Engineer: The target is a toxin-antitoxin system HicB family antitoxin from Bacillota, with this sequence: MKKDFNYYMSLNYPVEISVIPEDEGGGYLASIPLLPGCMTDGETVEEAYTNLQDAKREWIIDMLDRGLPINEPNMKPHFSGRFVVRVPKTLHRLLAEESEREGISLNQFVNNSLAFVVGQKLAH

The starting nanobody, numbered sequentially like the target, is: QLQLVESGGGLVQAGGSMRLSCAASRNIRFLTMGWHRQAPGKQRELVAKIEPRRTSYADSVKGRFTISRDNTKNTVYLQMNSLKVEDTAVYYCAAYEFVVEEEYWGQGTQVTVSS

Predicted structure:
Amino acid sequence: MKKDFNYYMSLNYPVEISVIPEDEGGGYLASIPLLPGCMTDGETVEEAYTNLQDAKREWIIDMLDRGLPINEPNMKPHFSGRFVVRVPKTLHRLLAEESEREGISLNQFVNNSLAFVVGQKLAH
Amino acid sequence: QLQLVESGGGLVQAGGSMRLSCAASRNIRFLTMGWHRQAPGKQRELVAKIEPRRTSYADSVKGRFTISRDNTKNTVYLQMNSLKVEDTAVYYCAAYEFVVEEEYWGQGTQVTVSS
């Protein structure tokens, strides 16, 4: 089944709306967390929500044109094996130094370390 | 996959003004955009960042520099006022794309502030 623009526009994505502090311009921020970076604003909740629908349309068109995956609101968690972790600069340096000392890639060292920690938890 | 091209740099006298532009090769609406600079012998530092409703600035440029964007032209600007000799650096445009979790960098433009 082909999932096209109309398919994604028909899905019920959860929306988040939050207040923007007055010292940052005021108004409301609206976003769709499942569509990374899909956000906009408005002076009222209604305006922010309306602007978000326009942002959603453009976001989905951009992903489809680029052949990038689009999350769906009812999908079960899936595990691609890829994720991003942001670490302090000092920890990043230590990980790089230790992986070099052991003669393996940074990616392999981190993978081994995570597998060890998880393995300890599962054994207990 | 995203190309960023800076322009507008050059020589300016202290106390003067200059506007840098960063043209992107595609839609910037959903990107975090920013300006960094690197002075000779120093590390690259963040100067200004723009998100949907937020801008942030390094303390050294607050009140003097303004970042803005024009989504219809896929362009980000850095308006630099009250320039000081210590503002002399190569200025780089940067972008972060949330959906692919990647950073993109321009080639840089030289800004030289003479006393």

Analyst: The structures are model-generated, and the binding effects are predicted from them rather than measured.

Engineer: How does R26->Y/R53->S/E97->Q fare, with a replacement in each of the binder's CDR loops?

Analyst: It is strongly disfavored by the calculation, so the starting design stays. Binder R26 and E97 sit near like charges, target R66 and D62 respectively, but E97 also forms a salt bridge with that R66. Binder R53 pairs with target D41, lies against I20 and hydrogen-bonds to the G26 backbone. The candidate has no reliable pose, but losing those attractions may outweigh any relief from repulsion.

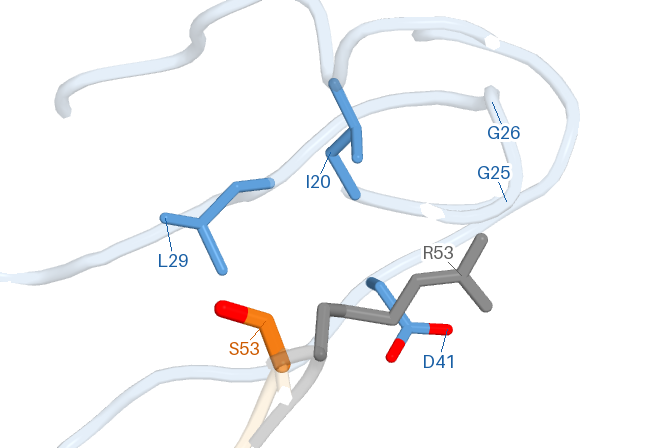
Binder R53->S is laid onto the earlier pose, with the old side chain gray, the new one orange, and target residues including I20, G26 and D41 blue. The close-ups each come from a single predicted structure, whose polar contacts are dashed; the discussion ignores those that don't recur across predictions.

Engineer: What about P52->F/V99->A/E101->G, in CDR2 and CDR3?

Analyst: That comes out ahead in the prediction and becomes the best design so far. Binder F52 keeps proline's contact with target M39 and adds T40, while binder A99 keeps target M63 but leaves W59. Position 101 makes no steady contact either way. Nearby, binder R53 and T55 gain backbone hydrogen bonds to target D41 and E24, and binder R54 reaches target I20. Removing proline may let CDR2 settle better, though no replacement is isolated.

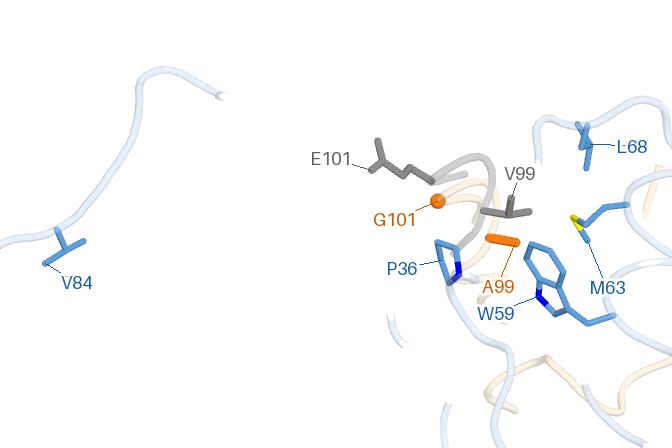
Binder V99->A/E101->G is shown with target W59, M63 and L68.

Engineer: Building on that, what does F30->H/R53->L/T55->Y do?

Analyst: It is predicted to weaken binding and is dropped. Binder F30, in CDR1, rests against target C38, A55, E58 and W59, where histidine may be too polar. Leucine cannot reproduce binder R53's salt bridges, which now reach target D41 and E43. The new pose is uncertain, so the fate of binder T55's backbone bond is unknown.

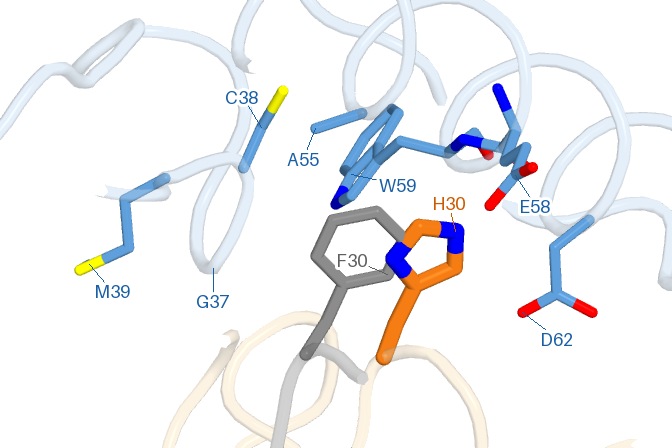
Binder F30->H is shown with target C38, A55, E58 and W59.

Engineer: And R29->F/F30->S/F98->N?

Analyst: This candidate is inferior by the score. Binder R29 normally forms salt bridges with D54 and E58 on a target helix, which phenylalanine cannot do. The binder also gives up the F30 ring and the F98 ring that covers target P36 and G37. Small polar residues probably fill those spaces poorly, though there is no dependable structure to check.

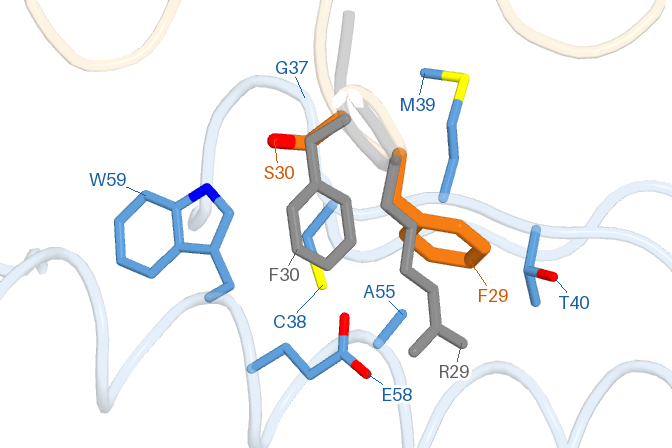
Binder R29->F/F30->S appears with target C38, A55, E58 and W59.

Engineer: How does R29->Y/F30->Q/A99->M compare?

Analyst: It falls far behind in the prediction, without a trustworthy pose. Tyrosine removes the binder's charge facing target D54 and E58, glutamine removes its ring beside target W59, and methionine adds bulk near target M63. Any of these could contribute.

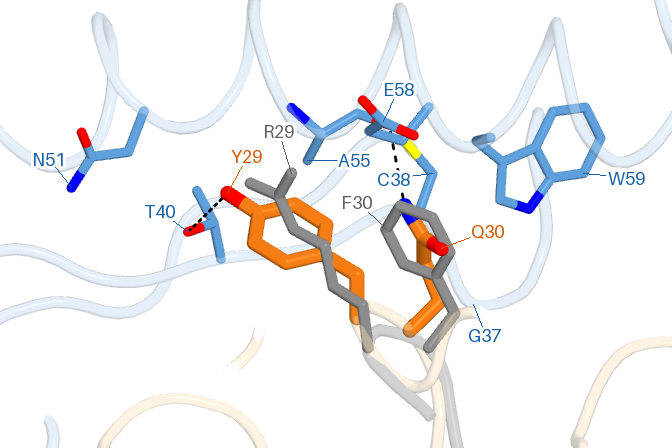
Binder F30->Q/R29->Y is drawn with target A55, E58 and W59.

Engineer: What happens with R29->K/R54->K/A99->F?

Analyst: Binding is predicted to weaken greatly. In the best design so far, binder R29 pairs with target D54 and E58, and binder R54 with target E24. Lysine keeps the charge but lacks arginine's broad hydrogen-bonding group, and phenylalanine may crowd target M63. Both explanations are inferences, since the candidate cannot be placed confidently.

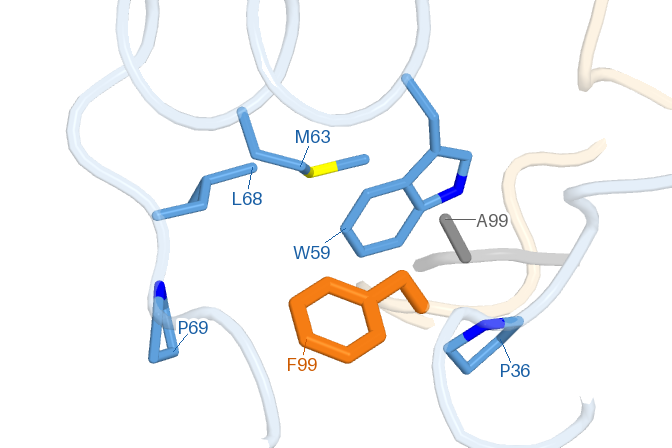
Binder A99->F is shown with target W59, M63 and L68.

Engineer: What about E51->I/F52->P/S56->N, all in CDR2?

Analyst: It is about level by the score and is not carried forward. Binder I51 only grazes target M39, as glutamate does, and position 56 still has no steady partner. Binder P52 keeps target M39 but loses T40. Binder R53 loses its backbone bond to target D41 and binder R54 its packing against target E24, while binder F30 gains target G37. These shifts may be minor or may offset each other.

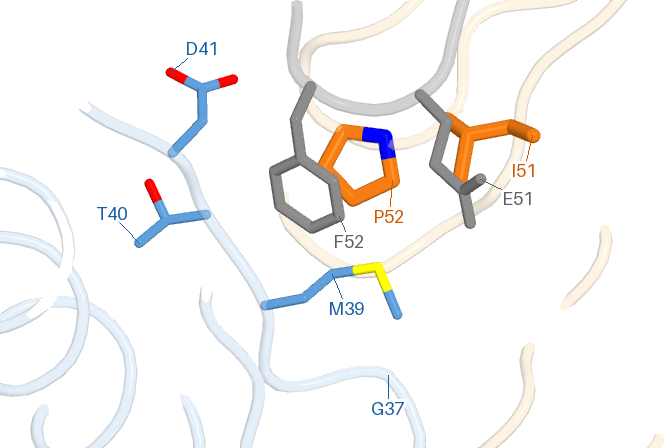
Binder F52->P/E51->I appears with target M39, T40 and D41.

Engineer: And T55->R/F98->H/A99->V?

Analyst: The prediction is essentially unchanged, so the best design so far stays. Binder R55 keeps the bond to target E24, which runs between backbones and needs no particular side chain. Binder H98 covers target P36 and G37 as phenylalanine does, suggesting that another flat ring can serve. Binder V99 regains target W59, with no evident net benefit.

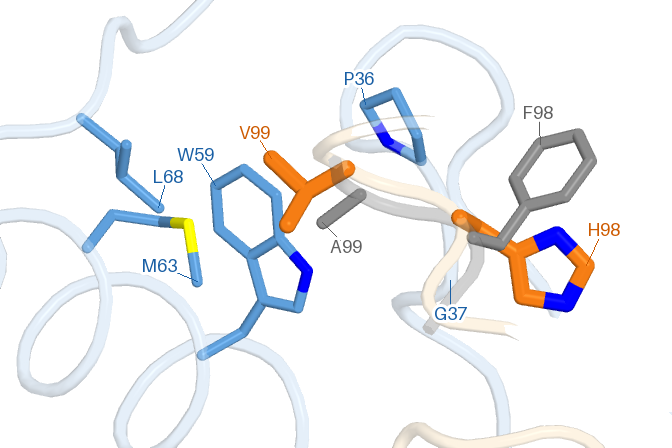
Binder F98->H/A99->V is drawn with target P36, G37, W59 and M63.

Engineer: Where does R29->D/F30->V/R53->H land?

Analyst: The calculation disfavors it heavily. Aspartate puts a negative charge where binder R29 meets acidic target D54 and E58, and valine offers less surface than F30. Histidine, shorter than arginine and mostly neutral, probably pairs poorly with target D41 and E43. No clear pose emerges to separate these effects.

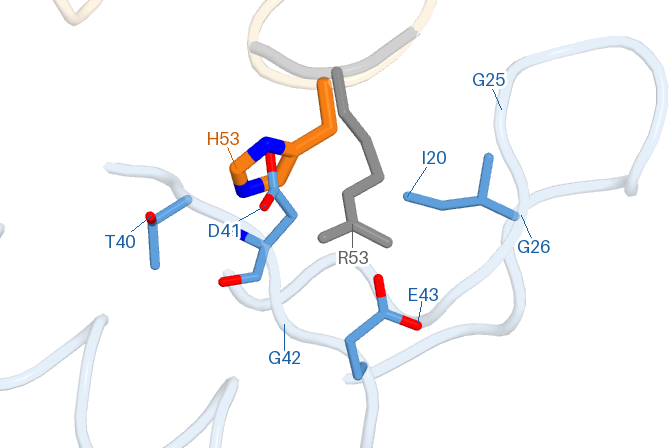
Binder R53->H is laid onto the earlier pose with target I20, G26, D41 and E43.

Engineer: What does R29->S/F30->R/F52->K give?

Analyst: A far inferior candidate by the score. Serine cannot supply binder R29's salt bridges, and charged chains replace the rings lying against target W59 and M39. The placement is unresolved, but positive charge may not suit these nonpolar spots, even with acids nearby.

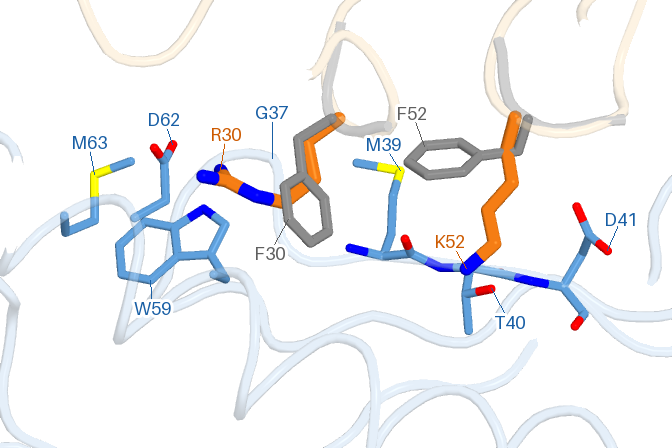
Binder F30->R/F52->K is laid onto the earlier pose with target M39, T40, W59 and D62.

Engineer: How about R29->K/R53->E/V100->L?

Analyst: It comes out behind in the prediction. Binder K29 keeps the salt bridge to target E58 but loses D54. Binder E53 merely touches target D41, acid against acid, without arginine's salt bridges or hydrogen bonds. Neighbors lose contacts too, including binder N27's hydrogen bond to target E58. Binder L100 still meets target L68, so the arginine replacements are the likelier cause.

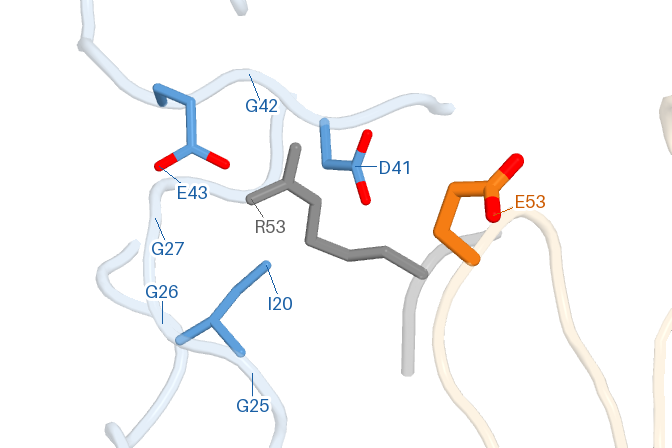
Binder R53->E is shown with target I20, G26, D41 and E43.

Engineer: And T55->V/E97->R/F98->S?

Analyst: Weaker binding is predicted, with no reliable pose. Arginine at binder position 97 might suit target D62, but it would turn the attraction to target R66 into repulsion. Serine removes the ring over target P36 and G37. Valine could in principle keep binder T55's backbone bond, though its effect is not isolated.

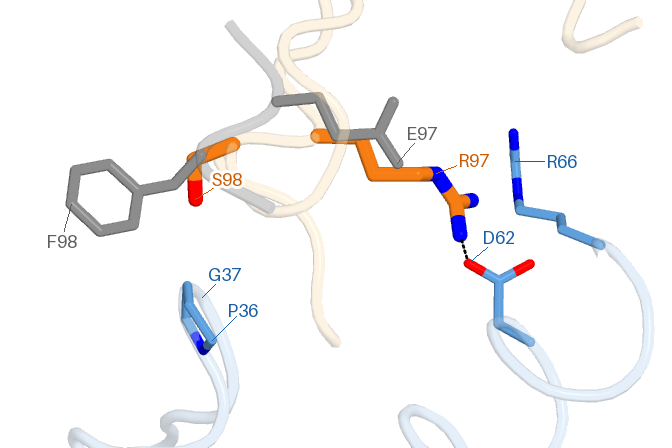
Binder E97->R/F98->S appears with target P36, G37, D62 and R66.

Engineer: What happens with E51->I/F52->A/Y96->L?

Analyst: It is strongly favored by the calculation and becomes the best design so far. Binder I51 now sits against target M39, which glutamate only brushes. Binder position 52 shifts from target M39 and T40 to T40 and D41, and binder F30 gains target G37. Small alanine may let the nonpolar isoleucine reach methionine, which it hardly does beside proline in the earlier candidate. Binder position 96 has no steady contact before or after, but could contribute indirectly.

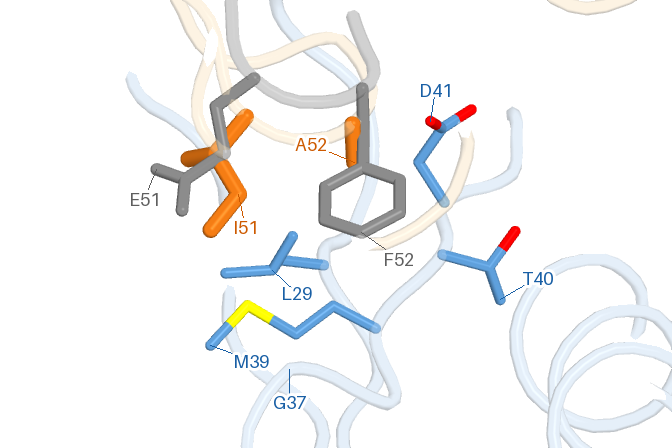
Binder F52->A/E51->I is drawn with target M39, T40 and D41.

Engineer: From there, what does A52->P/A99->V/G101->E do?

Analyst: Restoring those starting residues puts it far behind in the prediction. Binder P52 touches target L29, M39 and T40 but leaves D41, and binder R53 loses target I20 and the G26 backbone bond. Binder V99 adds target L68 to M63, while binder E101 has no steady partner. Proline may distort CDR2, but P52 and V99 each appear in earlier candidates that hold level, so the contacts do not fully explain the drop.

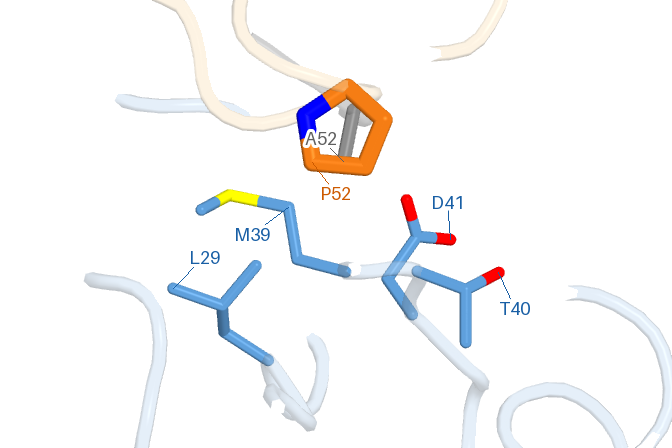
Binder A52->P is shown with target L29, M39, T40 and D41.

Engineer: How does R29->Y/R53->A/F98->L fare?

Analyst: By the score, it is markedly inferior. Binder Y29 still touches target A55, binder A53 keeps its packing and backbone bond with target D41, and binder L98 covers target P36 and G37. However, the salt bridges to target D54, E58, D41 and E43 vanish, as does binder N27's hydrogen bond. This suggests that packing cannot substitute for charge pairing.

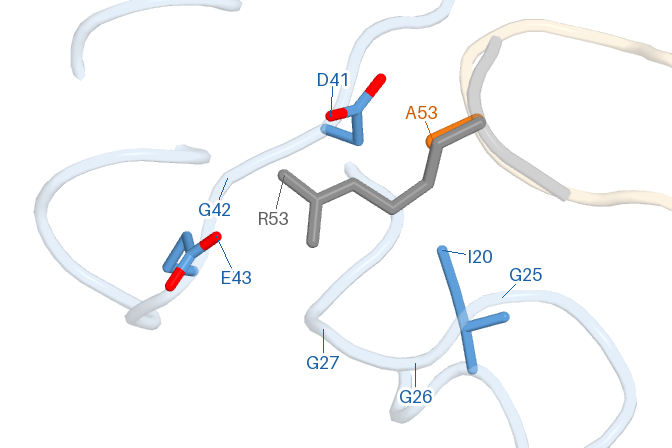
Binder R53->A appears with target I20, G26, D41 and E43.

Engineer: And R26->E/I51->F/V100->D?

Analyst: It is predicted to weaken binding sharply. Binder E26 could relieve the repulsion with target R66, but phenylalanine may be too bulky against target M39, and aspartate brings charge where valine meets nonpolar target L68. Without a dependable pose, the cause stays open.

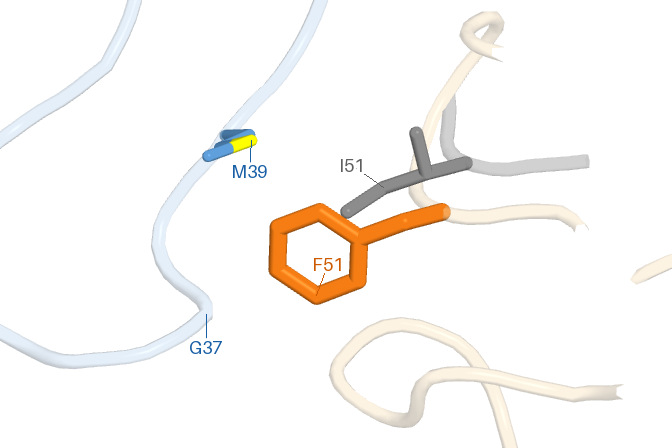
Binder I51->F is drawn with target G37 and M39.

Engineer: Which design is best overall?

Analyst: The one carrying E51->I/P52->A/Y96->L/V99->A/E101->G. It comes out far ahead of the start in the prediction, with moderate confidence in its modelled interface. Its sequence is: QLQLVESGGGLVQAGGSMRLSCAASRNIRFLTMGWHRQAPGKQRELVAKIIARRTSYADSVKGRFTISRDNTKNTVYLQMNSLKVEDTAVYYCAALEFAVGEEYWGQGTQVTVSS

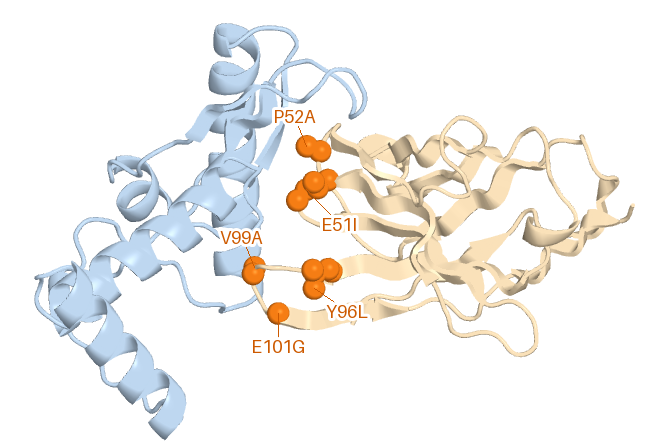
The final complex shows the target in pale blue and the binder in pale orange, with side chains that differ from the start as orange spheres.

Engineer: What does this target want from a binder?

Analyst: The predictions favor arginines facing its acidic patches: binder R29 at target D54 and E58, binder R53 at target D41 and E43, and binder R54 at target E24. Hydrogen bonds from binder N27 to target E58 and binder T55 to target E24 support them.

They also favor nonpolar packing, with binder F30 against target W59 and its neighbors, I51 against target M39, and a small A52 alongside. In CDR3, they favor a ring at 98 over target P36 and G37, a small residue at 99 by target M63, and an aliphatic one at 100 by target L68.

They disfavor candidates that replace those arginines, even with lysine, make position 30 polar, or put large side chains at 51 or 99 or charge at 100. Because every candidate combines replacements, each preference at a single position remains an inference.